# A minibinder for the aromatic loops of a phage ABA sandwich protein

The chemical problem at this site is how to fit fairly rigid helices against a surface made mostly of loops, where tryptophan and tyrosine rings sit among charged side chains and backbone polar groups. Covering the rings calls for nonpolar surface, while any polar group buried along with them needs a partner. The target is a phage ABA sandwich domain-containing protein from Paenibacillus, possibly just one domain of it, and the binder is a helical protein of 71 residues.

Target sequence: MIDMSVKDMTDQHLNRVIAELMGYRVVNLNPEWWRNKAYWVLNEPLEERQHIGKGTEDEAWCEAPDYCNDPAASLEVQAAVIELDRVAYVNNLYEACYEFKRVKYSVWDEINIAFLLNASPRQRAEAAYLTLSSQD

Starting binder: SLSEEERKEIIEEMRELVEKYKENPEELTEDEMHEAGDIFFKFVFLNPDYKEQNYEMQDLMFELIKIYENR

The predicted pose of the binder on its target:
């Protein structure tokens, strides 16, 4: 059985599963007033804001933060996940950046630190997902 | 598609409906709710790029629903 790695996820799929783990929810507000047409709404965590409804569930999930491509969104989830488990996050970020796997077996240096500081939004999102999903 | 003037008129009509029935919620009918819902749905889905206007319409429609439910 071939296990799907996070690197094989599309940006859209990865953004959705991170959002779910961060507490975003999509609900179908299908009140009788528009005759059973679907109105799928993204709710932010703690129901702080409801987004404009969409005709499908997948379209509603596209309203979630673009962790994979928006630098600000990727840094916000990084901050949250560092507070949750900084050791797991840093190890997962190192794996996502790929270039110095042997850092676990060698001294940290400025080159390795620079690669982590220059991680892309996608690399931050991958590390955040791996950290969030390992929490149960 | 709707012109900018038509969109502004529809939003103002919805706002007037909400303000009217805040004072007399028992006068709001089921037929009026269905008509408002049809207008809301078409407005949002025909003009997906006008996010600020769509948020305003969503707030108004949900307020109207709340008025009706509390009759």
């Amino acid at each position: 059985m071939i296990d799907m790695s996070v690197k094989d996820m599309t940006d859209q799929h990865l953004n959705r599963v991170i959002a779910e783990l961060m507490g975003y929810r999509v609900v179908n507000l299908n009140p009788e007033w528009w005759r059973n047409k679907a109105y799928w709404v993204l709710n932010e965590p703690l129901e702080e804001r409801q987004h404009i409804g969409k005709g499908t569930e997948d379209e509603a999930w596209c309203e979630a933060p673009d962790y994979c491509n928006d630098p600000a969104a990727s840094l916000e989830v990084q901050a949250a996940v560092i507070e949750l488990d900084r050791v797991a996050y840093v190890n997962n970020l190192y794996e996502a950046c790929y270039e110095f796997k042997r850092v676990k077996y060698s001294v940290w240096d400025e080159i390795n630190i620079a690669f982590l500081l220059n991680a892309s939004p996608r690399q931050r999102a991958e590390a955040a997902y791996l950290t969030l999903s390992s929490q149960d | 598609s709707l012109s900018e003037e038509e969109r502004k008129e529809i939003i103002e009509e919805m706002r007037e409906l909400v303000e009217k029935y805040k004072e007399n919620p028992e006068e709001l009918t089921e037929d009026e709710m269905h008509e408002a819902g049809d207008i809301f749905f078409k407005f949002v889905f025909l003009n997906p790029d006008y996010k600020e206007q769509n948020y305003e319409m969503q707030d108004l429609m949900f307020e109207l629903i709340k008025i009706y439910e509390n009759r």

All structures and binding effects here come from computation, not measurement. Each mutant is made from, and compared with, the reference, meaning the best design up to that point. Changes are always to the binder, which meets the target with helices 2 and 3.

## The rings of target Trp33, Trp34 and Tyr39

The first mutant is M33I/Q58I. Binder Met33, in helix 2, lies against target Trp33. Binder Gln58, in helix 3, hydrogen-bonds to target Tyr39 and packs against it and Ile52. Given these changes, the model would expect greatly diminished binding, and it finds no dependable placement for the binder. Isoleucine cannot replace the glutamine's hydrogen bond, which is a plausible cause, though the two changes are not separated.

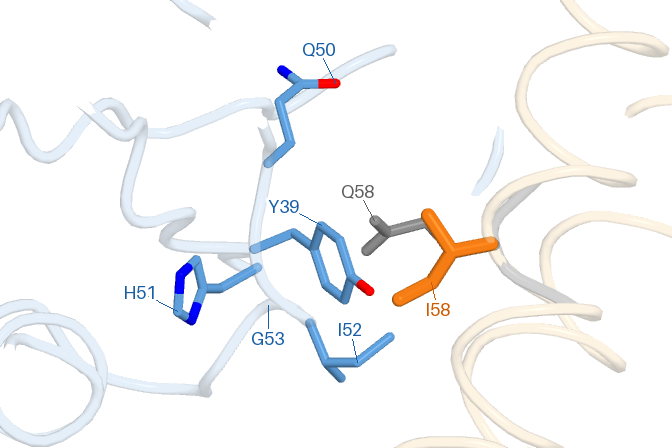
Q58I overlaid on the reference pose near target Tyr39, His51 and Ile52, with the old side chain gray, the new one orange and target residues blue. Here and below, any dashes link polar atoms that lie close in one sampled model; the text counts only contacts that most of the models share.

F41L/F45D/Y68L replaces three binder rings. Phe41 touches target Trp34 and Lys37, Phe45 covers target Tyr39, Lys54 and Gly55, and Tyr68 meets target Trp33. The mutation is predicted to compromise affinity, and the binding geometry becomes uncertain. The leucines offer less surface, and aspartate may be costly to bury beside the target's tyrosine.

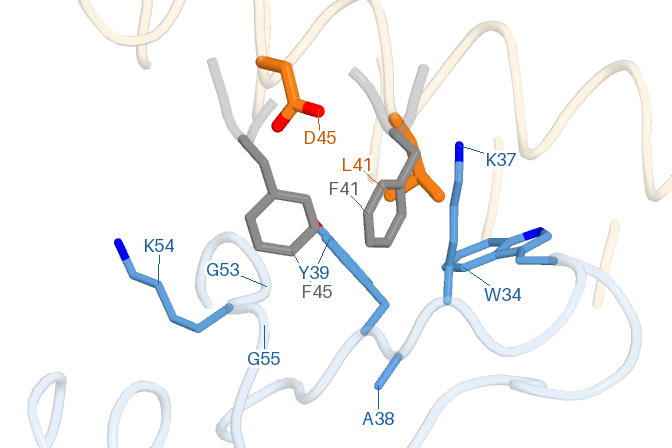
F41L and F45D beside target Trp34, Lys37, Tyr39 and Lys54.

M33W/F41Y/F45Q alters the helix 2 side chains that rest on target Trp33, Trp34 and Tyr39, respectively. It probably impairs binding. No reliable complex emerges, so a crowded tryptophan at 33 or a polar amide at 45 can only be suspected.

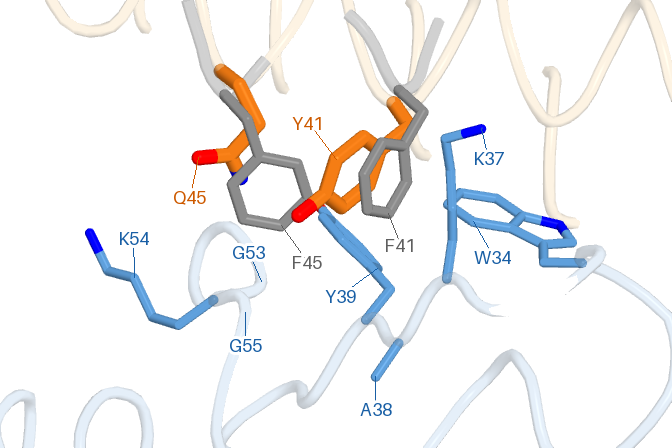
F41Y and F45Q with target Trp34, Lys37 and Tyr39.

In H34K/G37L/Y55H, the outgoing binder residues are His34, against target Trp33; Gly37, which just grazes target Trp34; and Tyr55, against target His51 and Ile52. The computed consequence is weakened binding, with no settled orientation. Glycine may leave room for the target's tryptophan that leucine takes away, although either partner change could contribute.

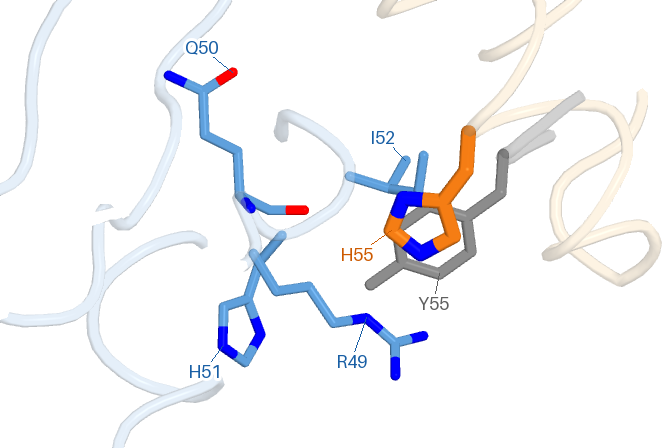
Y55H next to target Gln50, His51 and Ile52.

M33F/F41E/Y68V changes binder Met33 and Tyr68, both on target Trp33, and Phe41, on target Trp34 and Lys37. Under these changes the interface is expected to become weaker, and the model cannot place the binder with confidence. Glutamate could in principle pair with the lysine, but that may be poor compensation for removing a ring from the tryptophan.

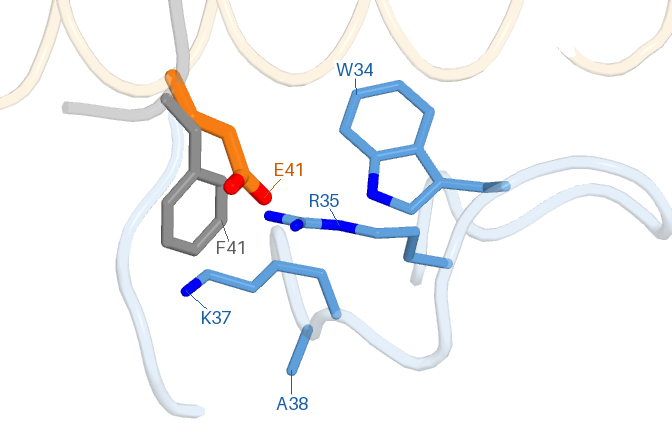
F41E among target Trp34, Arg35 and Lys37.

H34P/F41Y/I65M addresses the same pair of tryptophans. Binder His34 touches target Trp33, Phe41 touches target Trp34 and Lys37, and Ile65, in helix 3, touches both tryptophans. Predicted binding after these changes is stronger, and the mutant becomes the reference.

Pro34 and Tyr41 keep their predecessors' partners. Met65 reaches target Pro31 and Trp33, and binder Met61 shifts from target Trp34 to Trp33. Proline's ring and methionine's flexible chain may fit around that indole better, but no single change can be credited. Since F41Y also appeared in a mutant that fared worse, its companions evidently matter.

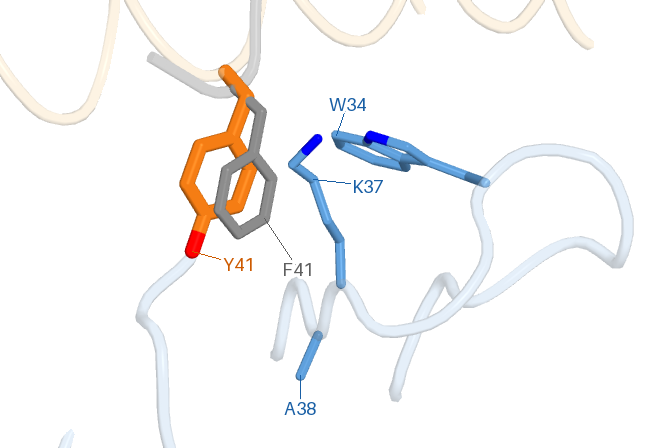
F41Y against target Trp34, Lys37 and Ala38.

M33L/P34L/V44E puts leucines at two binder positions touching target Trp33, and an acid at Val44, which only brushes target Tyr39 and Ile52. Given these changes, the model would expect sharply diminished binding, and it offers no trustworthy pose. Branched leucines may fit the indole poorly, or the glutamate may lose its water without gaining a partner.

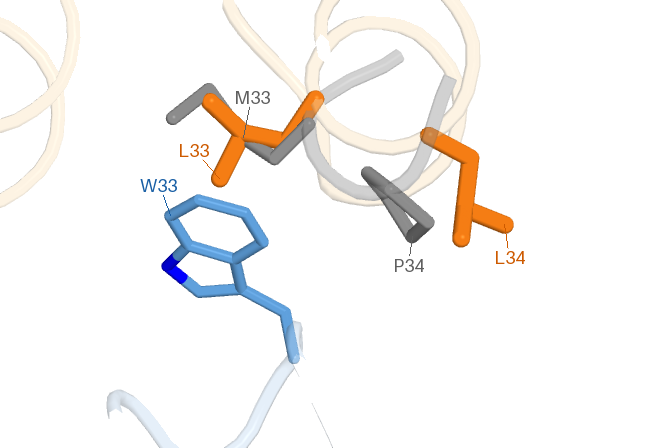
P34L and M33L overlaid on the reference pose beside target Trp33.

## Target Ile52 and its neighbors

F45R/Y55F/F62R changes binder Phe45, on target Tyr39, Lys54 and Gly55; Tyr55, on target His51 and Ile52; and Phe62, on target Leu29, Tyr39 and Gln50. The mutation is predicted to compromise affinity severely, leaving the arrangement of the complex unresolved. Two arginines in place of packed rings are the likeliest burden, particularly with one near a target lysine.

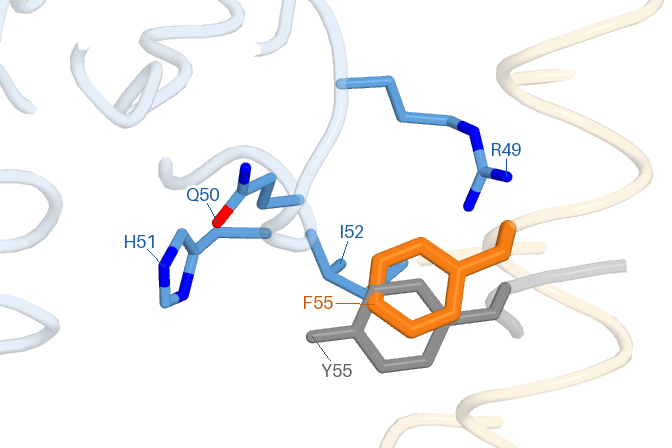
Y55F alongside target Gln50, His51 and Ile52.

Y55Q/M61L/Y68T runs along helix 3, where binder Tyr55 meets target His51 and Ile52, and Met61 and Tyr68 both meet target Trp33. It probably impairs binding badly. There is no convincing pose to inspect, but shortening two side chains around one tryptophan could leave it poorly covered.

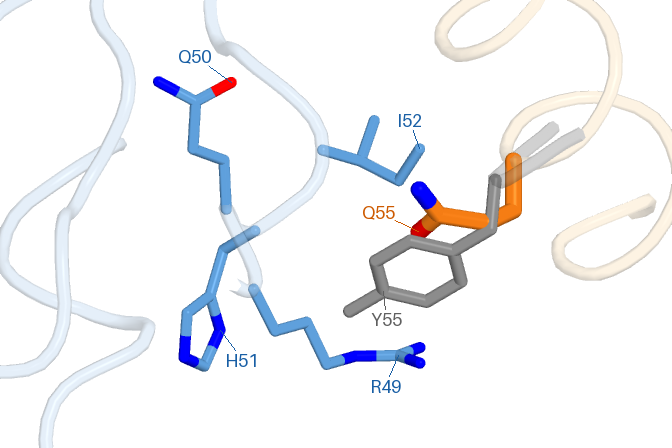
Y55Q near target Gln50, His51 and Ile52.

P34A/N54A trims binder Pro34, on target Trp33, and Asn54, on target Ile52. The computed consequence is roughly preserved binding, and the reference stays as it is. Ala54 still reaches the isoleucine, while Ala34 hardly meets the tryptophan. Binder Glu30 now packs on target Trp33, and binder Phe62 leaves target Tyr39. Unless the two effects cancel, neither the proline ring nor the asparagine amide seems essential.

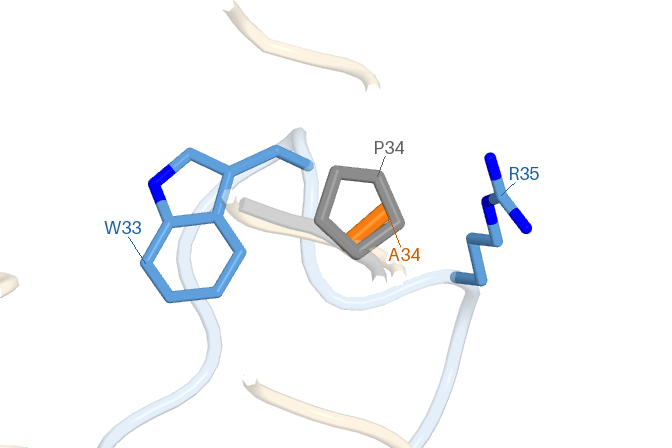
P34A with target Trp33 and Arg35.

F45M/Q53E/Y55Q replaces binder Phe45, on target Tyr39, Lys54 and Gly55; Gln53, which has no steady target contact; and Tyr55, on target His51 and Ile52. Under these changes the interface is expected to become stronger, and all three carry forward into the new reference.

Met45 keeps only target Tyr39, Gln55 keeps only target Ile52, and Glu53 stays clear of the target. Binder Tyr41 gains target Tyr39, while binder Gln58 loses its packing on Ile52 and Phe62 its packing on Tyr39. This thinner set of contacts does not explain the gain, though slimmer side chains may let the loops settle more comfortably. The presence of Y55Q here also suggests that M61L or Y68T caused the earlier loss.

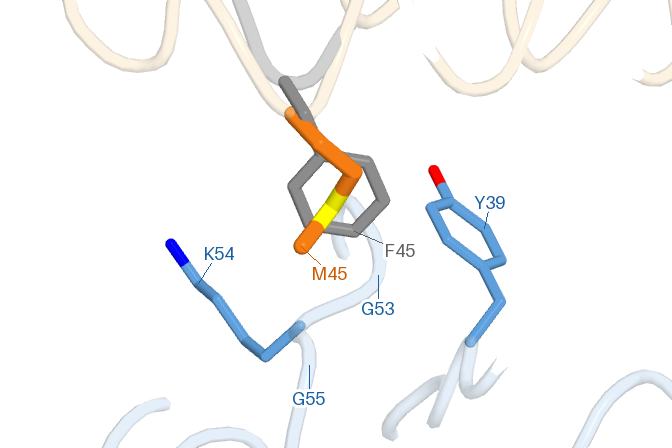
F45M facing target Tyr39, Gly53, Lys54 and Gly55.

## Target Leu29 and the surroundings of Tyr39

M33I/P34E/F62Y alters binder Met33 and Pro34, both on target Trp33, and Phe62, on target Leu29 and Gln50. Predicted binding after these changes is weaker. Each new side chain keeps the old partners, and further contacts appear, from binder Glu30, Lys51 and Met65 to target Trp33, Ile52 and Pro31, respectively. Contacts alone do not account for the decline. One possibility is that Glu34 adds unwelcome negative charge near the target's Glu32.

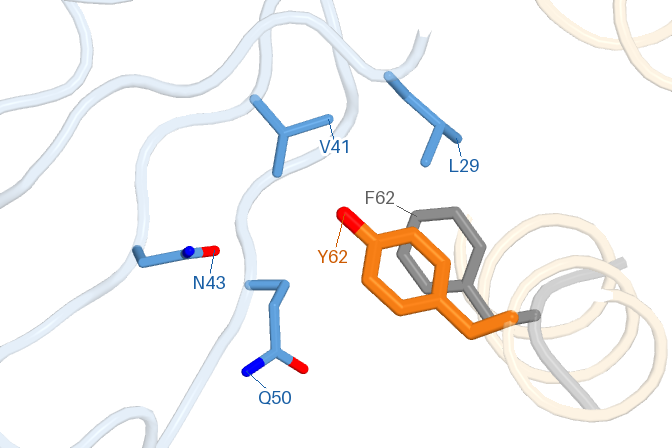
F62Y among target Leu29, Val41, Asn43 and Gln50.

F40M/Q58M changes the middle of the interface. Binder Phe40 packs on target Trp34 and Tyr39. Binder Gln58 rests on Tyr39 and hydrogen-bonds both to it and to the backbone of target His51 and Gly53. Given these changes, the model would expect greatly diminished binding, and no reliable placement survives. Methionine has roughly glutamine's length but lacks its amide, so the loop's polar groups may go unsatisfied. The loss of the ring at 40 could matter as well.

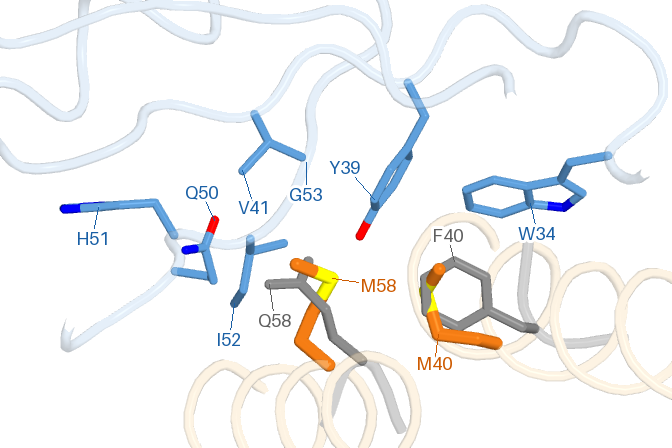
Q58M and F40M with target Trp34, Tyr39, His51 and Gly53.

D38Q/F40Y neutralizes binder Asp38, which forms a salt bridge with target Lys37, and adds a hydroxyl to Phe40, against target Trp34 and Tyr39. The mutation is predicted to compromise affinity heavily, with the pose left in doubt. Chemically modest changes could be costly here if they remove an ion pair and push a hydroxyl into a snug aromatic contact.

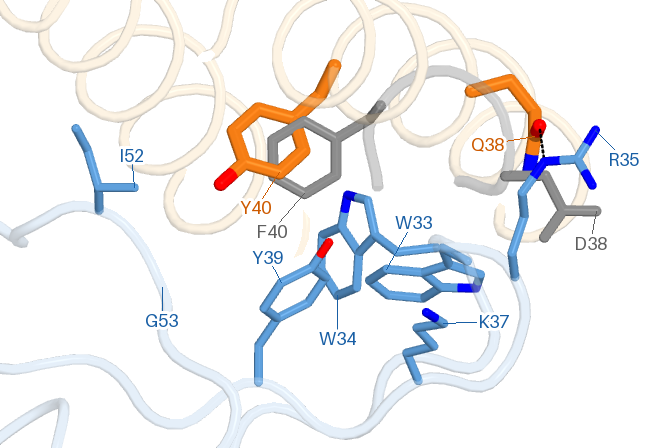
F40Y and D38Q near target Trp34, Arg35, Lys37 and Tyr39.

V44E/F62Y changes binder Val44, now resting on target Tyr39, and Phe62, on target Leu29 and Gln50. It probably impairs binding severely, and the model settles on no clear complex. Tyr62 was compatible with a defined pose earlier, whereas both mutants containing Glu44 lack one. That points toward the acid beside the target's tyrosine, without isolating it.

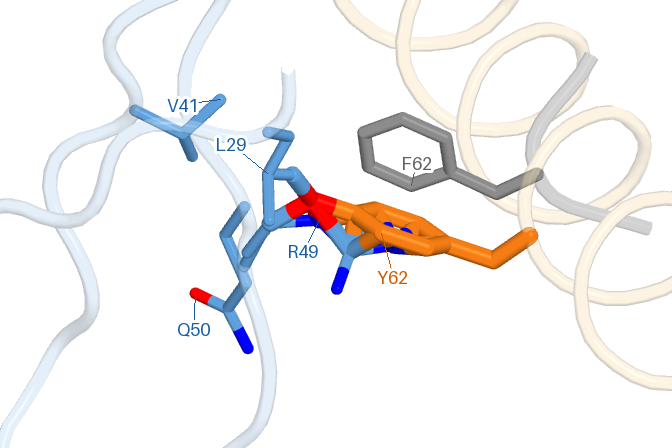
F62Y beside target Leu29, Val41, Arg49 and Gln50.

Y41F/Q55N/Q58I removes the hydroxyl of binder Tyr41, which touches target Trp34, Lys37 and Tyr39. It also shortens Gln55, on target Ile52, and replaces Gln58, the hydrogen-bonding partner of Tyr39 and the loop backbone. The computed consequence is much weakened binding, with no dependable geometry. Phe41 served in the starting design, so suspicion falls more on position 58, where every nonpolar replacement has accompanied a large loss.

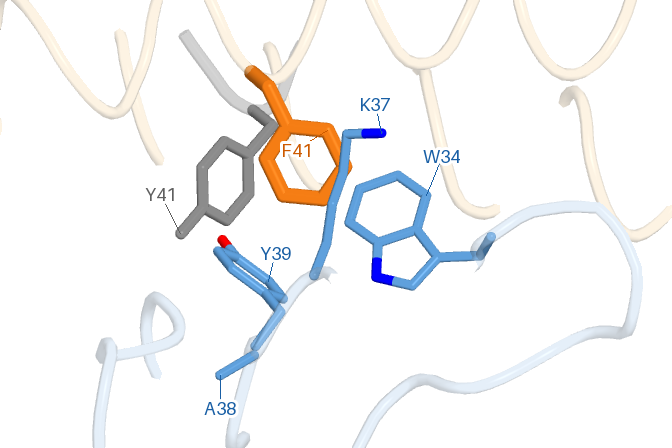
Y41F overlaid on the reference pose with target Trp34, Lys37 and Tyr39.

## The loop from target Pro31 to Arg35

M33A/P34E/M65I changes three binder residues that touch target Trp33, with Met65 also reaching target Leu29. Under these changes the interface is expected to become weaker. Ala33 still touches the tryptophan, Glu34 forms a salt bridge with target Arg35, and Ile65 meets target Leu29, Pro31 and Trp33. Binder Glu30 and Lys51 gain packing on target Trp33 and Ile52, and the backbone of binder Gly37 hydrogen-bonds to target Trp34. These additions do not explain the result, but alanine presumably covers much less of the indole than methionine does.

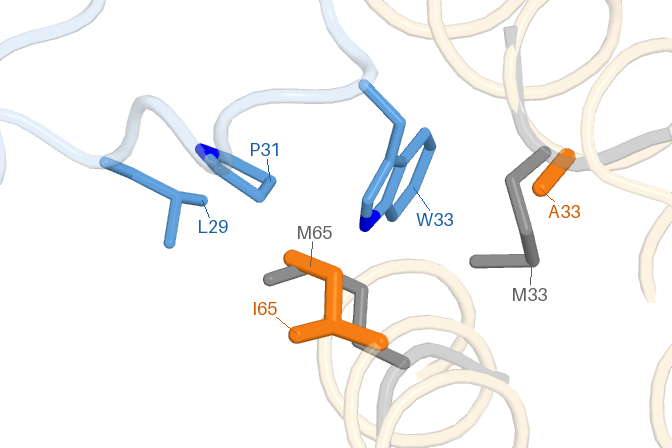
M65I and M33A around target Leu29, Pro31 and Trp33.

E9K/E30R reverses two binder charges. Glu9, in helix 1, has no steady target contact, while Glu30, in helix 2, sits close to the like charge of target Glu32. Predicted binding after these changes is stronger, and both are kept.

Arg30 forms a salt bridge with target Glu32 and packs against it and Trp33. Binder Pro34 and Asp38 also gain contact with target Arg35. Turning repulsion into attraction is the natural explanation, although Lys9, still away from the target, might contribute through overall charge or helix stability.

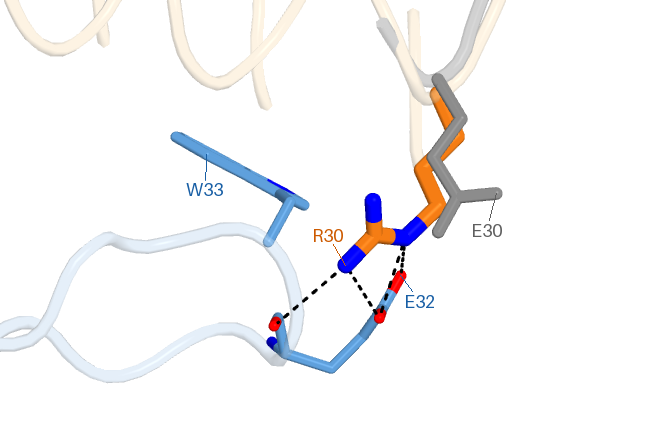
E30R with target Glu32 and Trp33.

## The whole interface

The best design overall is this last reference, carrying E9K/E30R/H34P/F41Y/F45M/Q53E/Y55Q/I65M. It is predicted to bind far better than the starting design, with a confidently modelled interface.

Final binder: SLSEEERKKIIEEMRELVEKYKENPEELTRDEMPEAGDIFYKFVMLNPDYKEENQEMQDLMFELMKIYENR

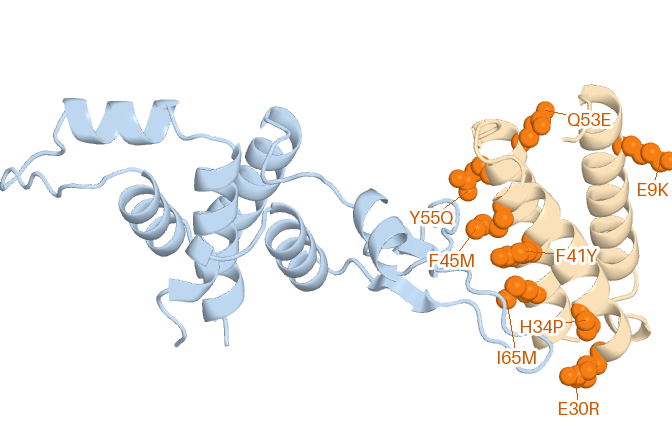
The final complex, with the target pale blue, the binder pale orange and side chains that differ from the start shown as orange spheres.

The predictions favor close nonpolar cover for the target's rings, with the caveat that every change was tested in combination. Binder Met33, Met61, Met65 and Tyr68 surround target Trp33, helped by a compact residue at 34, either proline or apparently alanine. Aromatic side chains at binder 40 and 41 span target Trp34 and Tyr39, while Val44 and Met45 add cover on Tyr39. Binder Phe62 rests on target Gln50, and positions 54 and 55 meet target Ile52 without needing rings.

They also favor precisely placed polar groups. Binder Gln58 hydrogen-bonds to target Tyr39 and the backbone of Gln50, His51 and Gly53, and binder Gln55 also bonds to the Gln50 backbone. Charges belong where they have partners, with binder Arg30 opposite target Glu32 and binder Asp38 opposite target Arg35 and Lys37.

The predictions argue against a nonpolar residue at binder 58, charges at 41, 44, 45 or 62, bulk at 37, and replacing Met33, Phe40 or Tyr68. Extra contacts alone are no sign of a better design at this site.